The target is the plasmid stabilization system protein from Flavobacteriales, or possibly one domain of it.

Target sequence: MIIWNKRAENSLDKITNYIGKHFSQKEEDVFVIQVLETLTAIAEFPKAYPETKLLKGARKAVIHPHSTLFYRIDSKKKIRLLLFWDNRNNPRKLK

Starting nanobody, numbered sequentially along its chain: DVQLVESGGGLVQPGGSLRLSCAASESNPGNIISAWYRQGPGEQRELVAVIINPNLIVYADSVKGRFTISRDNAKNMVYLLMSNLRPEDTAVYYCNRNPDAPWGQGTQVTVSS

A model of the two together, with the target as the first chain:
Amino acid sequence: MIIWNKRAENSLDKITNYIGKHFSQKEEDVFVIQVLETLTAIAEFPKAYPETKLLKGARKAVIHPHSTLFYRIDSKKKIRLLLFWDNRNNPRKLK
Amino acid sequence: DVQLVESGGGLVQPGGSLRLSCAASESNPGNIISAWYRQGPGEQRELVAVIINPNLIVYADSVKGRFTISRDNAKNMVYLLMSNLRPEDTAVYYCNRNPDAPWGQGTQVTVSS
Repeated sequence: MIIWNKRAENSLDKITNYIGKHFSQKEEDVFVIQVLETLTAIAEFPKAYPETKLLKGARKAVIHPHSTLFYRIDSKKKIRLLLFWDNRNNPRKLK
Repeated sequence: DVQLVESGGGLVQPGGSLRLSCAASESNPGNIISAWYRQGPGEQRELVAVIINPNLIVYADSVKGRFTISRDNAKNMVYLLMSNLRPEDTAVYYCNRNPDAPWGQGTQVTVSS
């Protein structure tokens, strides 16, 4: 089961709003599809993406060269989405 | 576990309309993404529409302008309004809510003269 932290919800909204404001509708549509595909892959294979030291206990899935999803496996069947990160942002904002 | 039940399919003539419904046995807190897929005979399941929040919707090119995805979180429902149906829309339609939910049995849509 995929569980969305509030930070994950908010960060996705920020990225999609940024893409919608600064890029074409087609690029926003592609990003949405990439998010869906990444979540589907994580649901089927929770350990498919590598662990990261950037967030304790987290794994990272690159969705787009400029966008990364951080998530954690909380238990056998619980996957927690931590945040969607725009790789152009300051990495010190990761906690 | 979440159970998904698709309904609203049937036999319809070309140019007709149908509204599909997707019910889930429980809501998932933070359920942000919902989608409809379809699978025609001998084909792979393909994405038809996805909704992330009320204002972020993507349709497959083949259905754009004819289909509308929507959801009612208070009723825990997702809908697909299909208009101007064509024979190539014939398929079993599946919903998916929070991508880790198991697939339901789907609802058959058949468009034939």

All structures and binding effects described here come from computation, not measurement.

After I57R+V58E in CDR2, the binder is predicted to hold the target far more loosely than the starting design, which remains the running best. Binder V58 rests against target D29, V32 and I33, while binder I57 only grazes target D29. The candidate cannot be placed reliably on the target. A glutamate beside an aspartate and two hydrophobic side chains is a plausible cause, although neither change is tested alone.

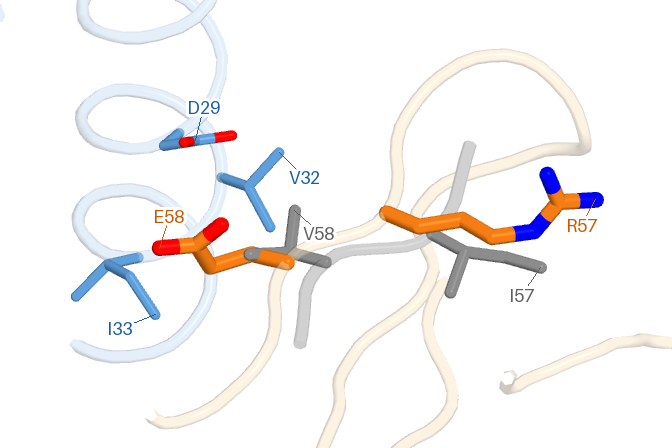
Binder changes V58E and I57R with target D29, V32 and I33, showing old side chains in gray, new ones in orange and target residues in blue. In every panel, a dashed line is a polar contact in that particular model; the discussion ignores those that don't recur across predictions.

The binder is altered by P29V+I52T. Its predicted grip tightens, and this candidate becomes the running best. Binder position 29, in CDR1, makes no lasting contact as either residue. In CDR2, the smaller threonine gives up most of the packing that I52 had on target V32. Elsewhere, binder I33 gains target W4 and binder A35 gains target L36, while binder D100 loses contacts with target M1 and I2. The gain may reflect a shift in how the binder sits.

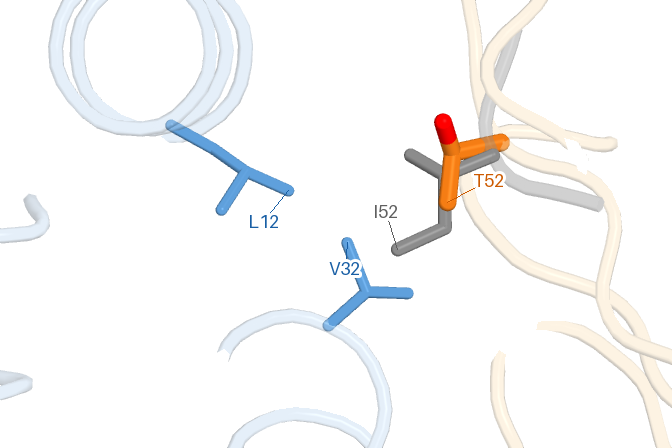
Binder change I52T with target L12 and V32.

The candidate N53S+N98D is a large predicted regression from the running best and is set aside. Binder position 53 trades a faint contact with target E9 for one with D13. In CDR3, N98 has a backbone hydrogen bond to target W4, whereas D98 lies against target M1 and bonds to the backbone of I2. Binder D100 gains contacts, but binder A35 and V50 both lose target L36, and this loss of hydrophobic packing may contribute.

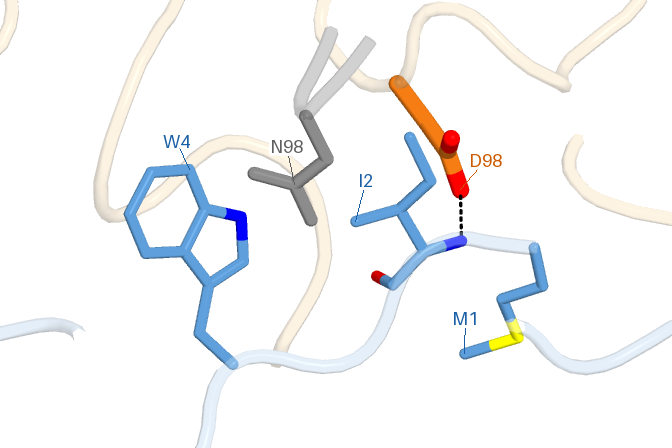
Binder change N98D with target M1, I2 and W4.

After I32L+L56P+P99D, the modelled hold is far looser than that of the running best, which is retained. The replaced residues span all three loops: binder I32 meets target W4 and E9, binder L56 meets target T16, E28 and V32, and binder P99 meets target L36 and L39. No dependable arrangement emerges for the candidate. Proline may distort CDR2, and aspartate is probably a poor neighbor for two leucines, but the effects cannot be separated.

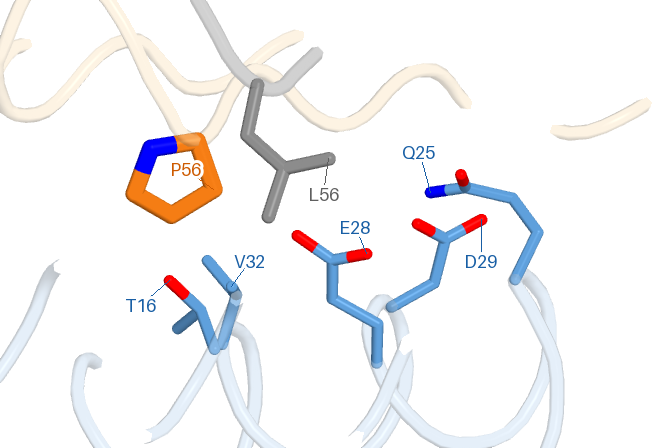
Binder change L56P with target T16, E28 and V32.

The binder is altered by I32V+L56K. Its computed grip tightens, and both changes are carried forward. Binder V32 keeps the isoleucine's contacts with target W4 and E9. Binder K56 replaces the leucine's simple packing with a salt bridge to target E28 and a hydrogen bond to target N17, and binder N53 gains a hydrogen bond to target E9. Lysine plausibly suits this acidic part of the helix because its long chain can pack while its tip pairs with a carboxylate.

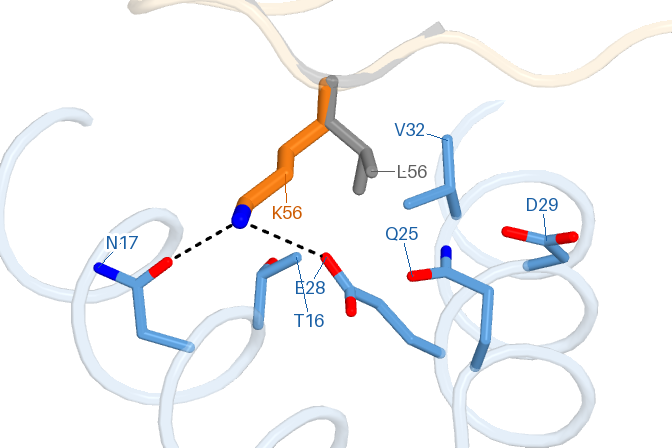
Binder change L56K with target T16, N17, E28, D29 and V32.

The candidate P54R+N98D+P99G is a predicted improvement and becomes the running best. Binder R54 lies against target D13, which the proline hardly reached, bringing a positive charge to another acidic residue. Binder D98 gives up the asparagine's backbone hydrogen bonds, but keeps a bond to target W4 and packs against target I2 and W4. Glycine at binder position 99 sheds the proline's packing on target I2 and L39. Binder D100 gains target M1 and the backbone of I2, while binder L47 and V50 lose some packing. Glycine may let its neighbors settle against the target strand, which could explain why N98D fares differently here, but no single change can be credited.

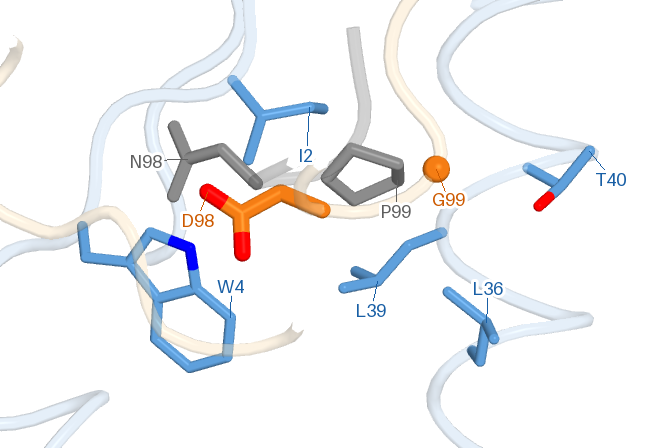
Binder changes N98D and P99G with target I2, W4, L36 and L39.

After D98S+D100S, the binder is expected to hold the target more loosely than the running best does, so both aspartates stay. Binder S98 still touches target W4 but loses the hydrogen bond to it and the packing on target I2. Binder S100 only brushes target I2, where D100 covered M1 and I2 and bonded to the backbone. Serine seems too short to maintain these links to the strand.

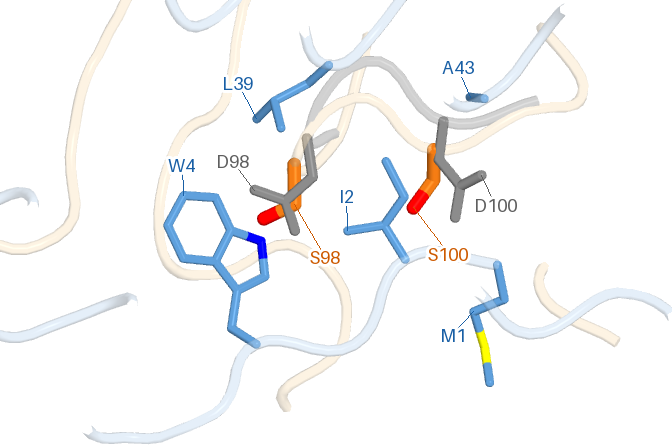
Binder changes D98S and D100S with target M1, I2 and W4.

The binder is altered by G30L+I33L. Its predicted grip stays about as it was, and neither change is kept. Binder G30 scarcely reaches target W4, and L30 finds no stable partner. Binder L33 retains target V35 and L36 but loses W4, while binder V50 picks up target L36 and binder K56 forms a salt bridge to target E28. These small gains and losses appear to offset each other.

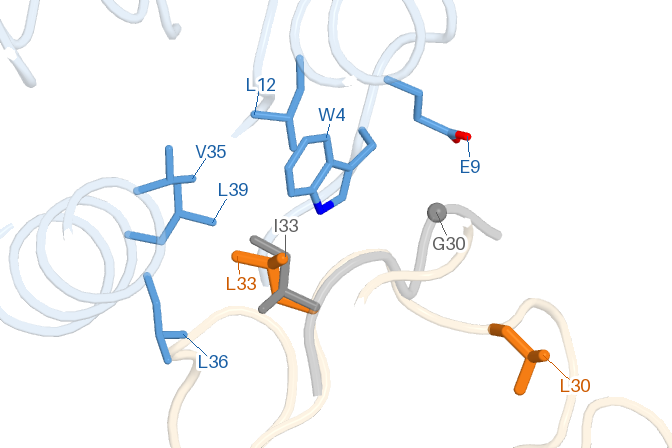
Binder changes I33L and G30L with target W4, V35 and L36.

The candidate G99E is a predicted regression from the running best, and glycine is retained. Binder G99 only skims target L36, L39, T40 and A43, whereas E99 packs against the first three and hydrogen bonds to T40. The added contacts do not explain the result. Possible costs include placing a charge against leucines and between binder D98 and D100, or losing glycine's backbone freedom.

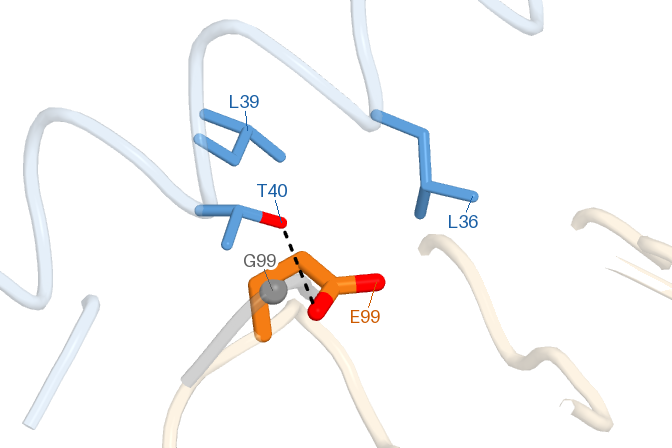
Binder change G99E with target L36, L39 and T40.

After G99L+A101P, the computed hold is far looser than that of the running best, and the pair is dropped. Binder L99 reaches target I2, L36 and L39, an apparently good hydrophobic match, while binder position 101 moves from a slight contact with target A43 to one with M1. Again the contacts do not account for the loss. Both changes restrict the backbone, so CDR3 may adopt its binding shape less easily.

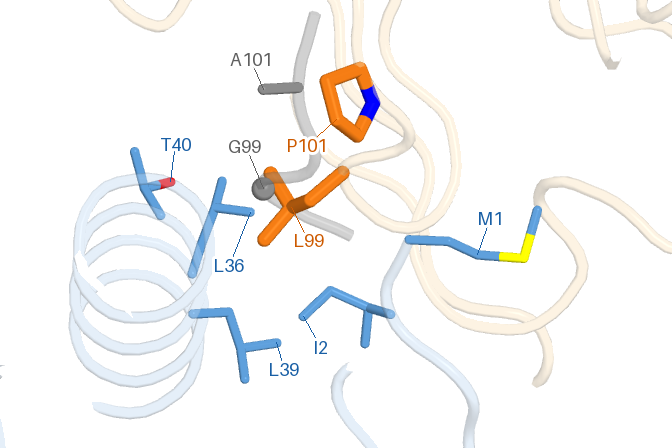
Binder changes G99L and A101P with target M1, I2, L36 and L39.

The binder is altered by I33L+N53Q. Its modelled grip is essentially unchanged, and the running best stands. Binder L33 once more keeps target V35 and L36 and loses W4. Binder Q53 hydrogen bonds to target D13, where N53 lightly touched target E9, and binder Y37 and V50 add hydrophobic packing. The new bond brings no evident net benefit, perhaps because it must compete with water.

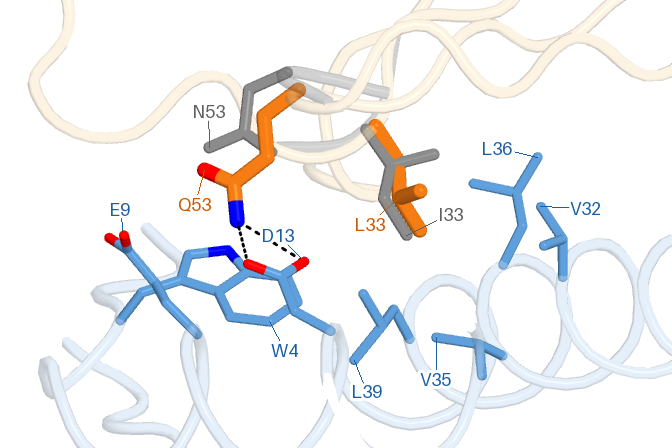
Binder changes I33L and N53Q with target W4, E9, D13, V35 and L36.

The candidate V32M+V58N+G99L is a large predicted regression and is not kept. Its position on the target is uncertain, so only the old contacts offer guidance. Methionine may crowd the site of binder V32 against target W4 and E9, asparagine puts a polar group where binder V58 met target V32 and I33, and leucine removes the flexible CDR3 glycine. Any of these could contribute.

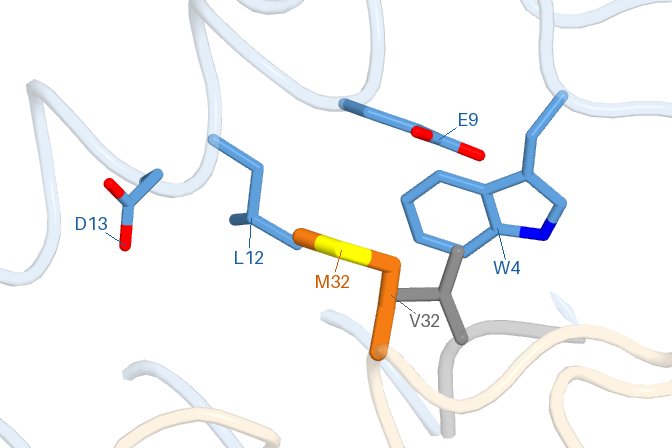
Binder change V32M with target W4, E9, L12 and D13.

After I33F, the binder is predicted to hold the target more tightly than the running best does, and the change is carried forward. Binder F33 keeps the isoleucine's contacts with target W4, V35 and L36 and extends to L12 and L39. Binder V50 also gains target L36, and binder K56 a salt bridge to target E28. Because the change is made alone, the gain belongs to it. The aromatic ring probably fills more of the hydrophobic space between the target's strand and two helices.

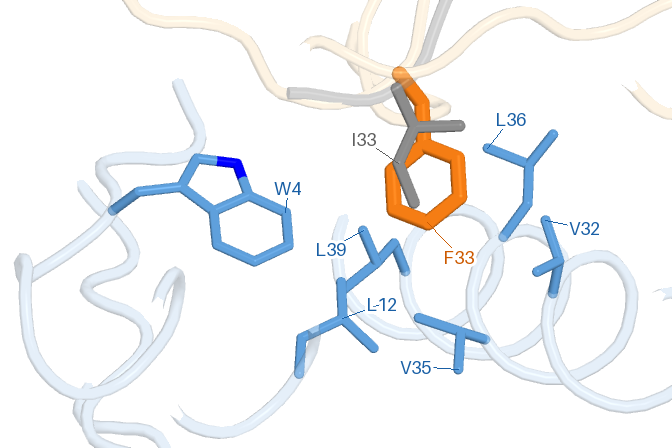
Binder change I33F with target W4, L12, V35, L36 and L39.

The binder is altered by G30Y+N53K+G99F. Its predicted grip loosens sharply, and the candidate is set aside. Neither binder Y30 nor K53 makes a lasting contact, so the hydrogen bond from N53 to target E9 is gone. Binder F99 packs against target I2, L39, T40 and A43 and bonds to I2 backbone to backbone, but binder D98 loses target I2 and its bond to W4. The ring may make its contacts at its neighbor's expense.

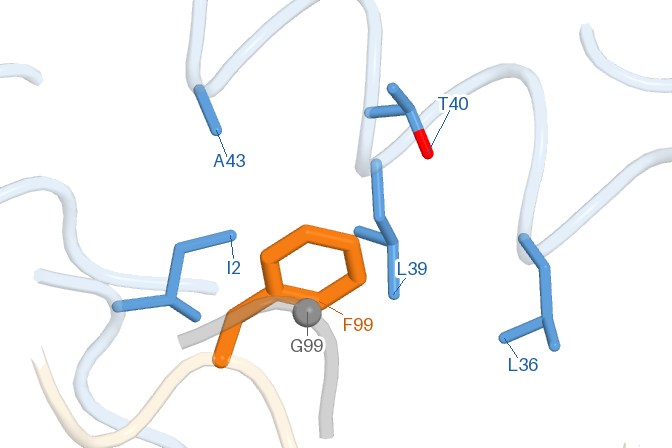
Binder change G99F with target I2, L39, T40 and A43, the old binder superimposed on the new pose.

The candidate G99R is a large computed regression from the running best, which is retained. Binder R99 only grazes target M1 and I2, rather than the helix that glycine lay near. Binder D98 and D100 both lose their packing on target I2, and D100 loses its bond to that residue's backbone. This isolated change suggests that a long side chain here can disrupt the contacts on either side.

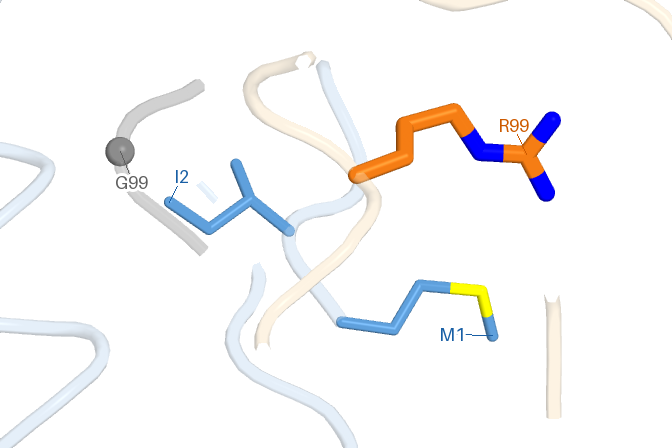
Binder change G99R with target M1 and I2, the old binder superimposed on the new pose.

After T52W+I57Y+D98V, the expected hold is far looser than that of the running best, and none of the changes is kept. Binder W52 gains packing on target T16 and V32, while binder Y57 remains marginal. Binder V98 touches target L36 instead of I2 and W4, and its side chain cannot hydrogen bond. Binder R54 and K56 also lose their packing on target D13 and E28, respectively. Both the lost strand contacts and a crowded CDR2 are plausible causes.

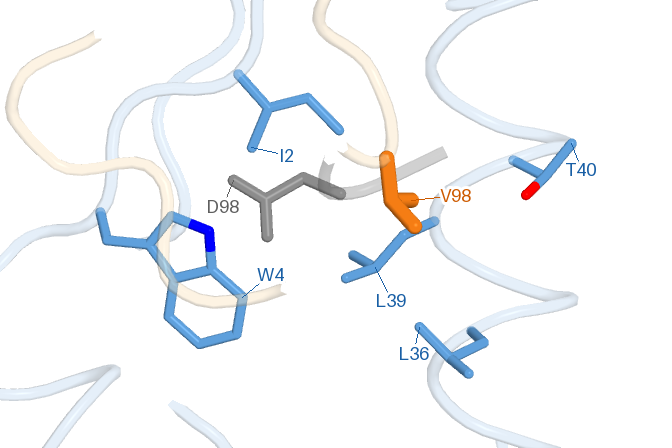
Binder change D98V with target I2, W4 and L36.

The binder is altered by G30N. Its predicted grip remains about the same, and the running best keeps glycine. Either residue only brushes target W4, and no other contacts shift, which suggests that binder position 30 lies at the rim of the interface.

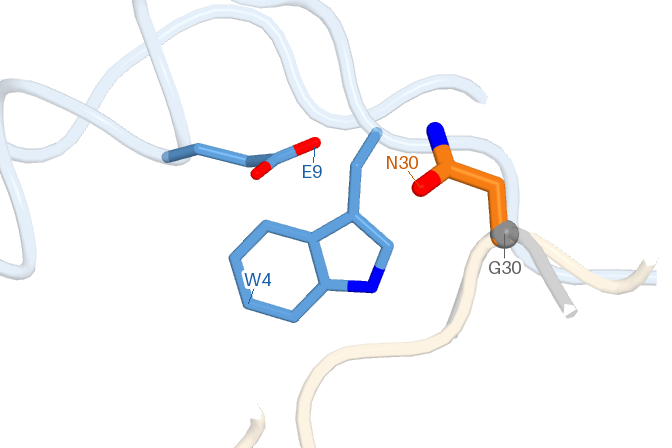
Binder change G30N with target W4 and E9.

The candidate K56L is a large predicted regression, so lysine stays. Binder K56 lies along target E28, D29 and V32 and forms salt bridges with both acids, whereas the leucine variant yields no trustworthy placement. Leucine was tolerated here in the starting design, so the altered binder appears to have come to depend on this charge pairing.

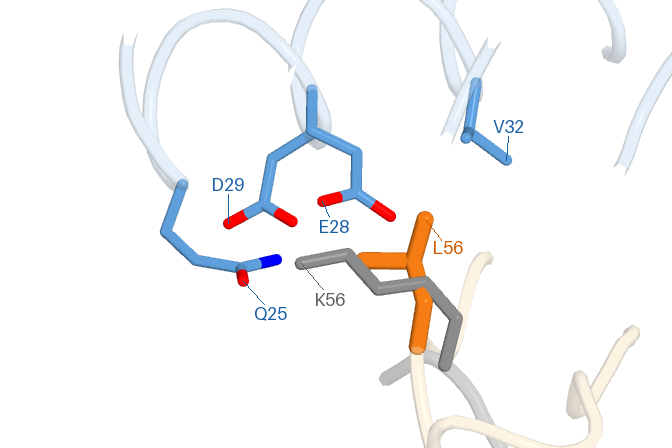
Binder change K56L with target E28, D29 and V32.

After F33L+D100S, the binder is predicted to hold the target more loosely than the running best does, and the pair is dropped. Binder L33 keeps only target L36 from the hydrophobic cluster that phenylalanine covered. Binder S100 still meets target I2 but loses M1 and the backbone hydrogen bond. A new backbone bond between binder G99 and target T40 apparently does not compensate.

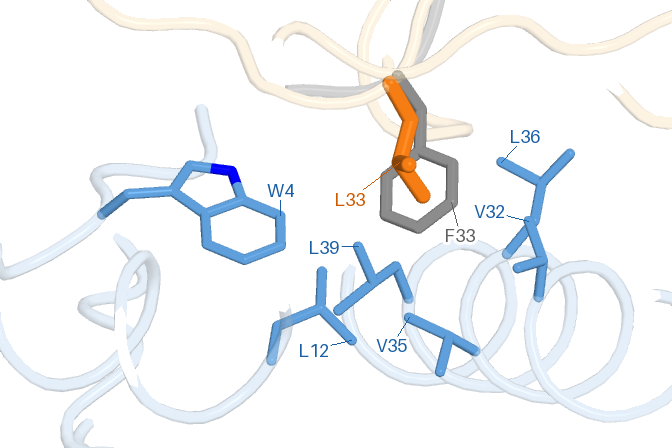
Binder change F33L with target W4, L12, V35, L36 and L39.

The best design overall carries P29V+I32V+I33F+I52T+P54R+L56K+N98D+P99G. It is predicted to bind far better than the starting design, and its interface is modelled with confidence.

Final sequence: DVQLVESGGGLVQPGGSLRLSCAASESNVGNVFSAWYRQGPGEQRELVAVITNRNKIVYADSVKGRFTISRDNAKNMVYLLMSNLRPEDTAVYYCNRDGDAPWGQGTQVTVSS

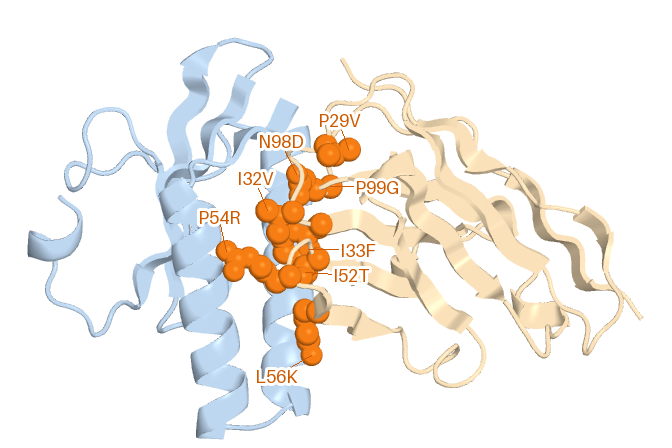
The whole final complex, with the target in pale blue, the binder in pale orange and side chains that differ from the start as orange spheres.

The predictions favor a binder that covers the target's hydrophobic center and complements the acidic residues around it. At binder position 33 they prefer phenylalanine, which spans target W4, L12, V35, L36 and L39. Aliphatic side chains support it: binder V32 on target W4 and E9, binder L47 and V50 on target L36, and binder V58 on target V32 and I33. In CDR2, the clearest preference is for lysine at position 56, facing target E28 and D29. Binder R54 forms a salt bridge with target D13 and binder N53 a hydrogen bond with target E9, although neither contribution is isolated. In CDR3, the predictions favor aspartates at 98 and 100, which pack and hydrogen bond along target M1, I2 and W4, with glycine between them.

The predictions disfavor replacing that glycine, even with side chains that add contacts, as well as removing the charge at binder position 56 or shortening both CDR3 aspartates to serine. Polar residues at binder position 58 also appear unfavorable, though they are tested only alongside other changes. The variants at binder position 30 make little contact and offer no predicted gain.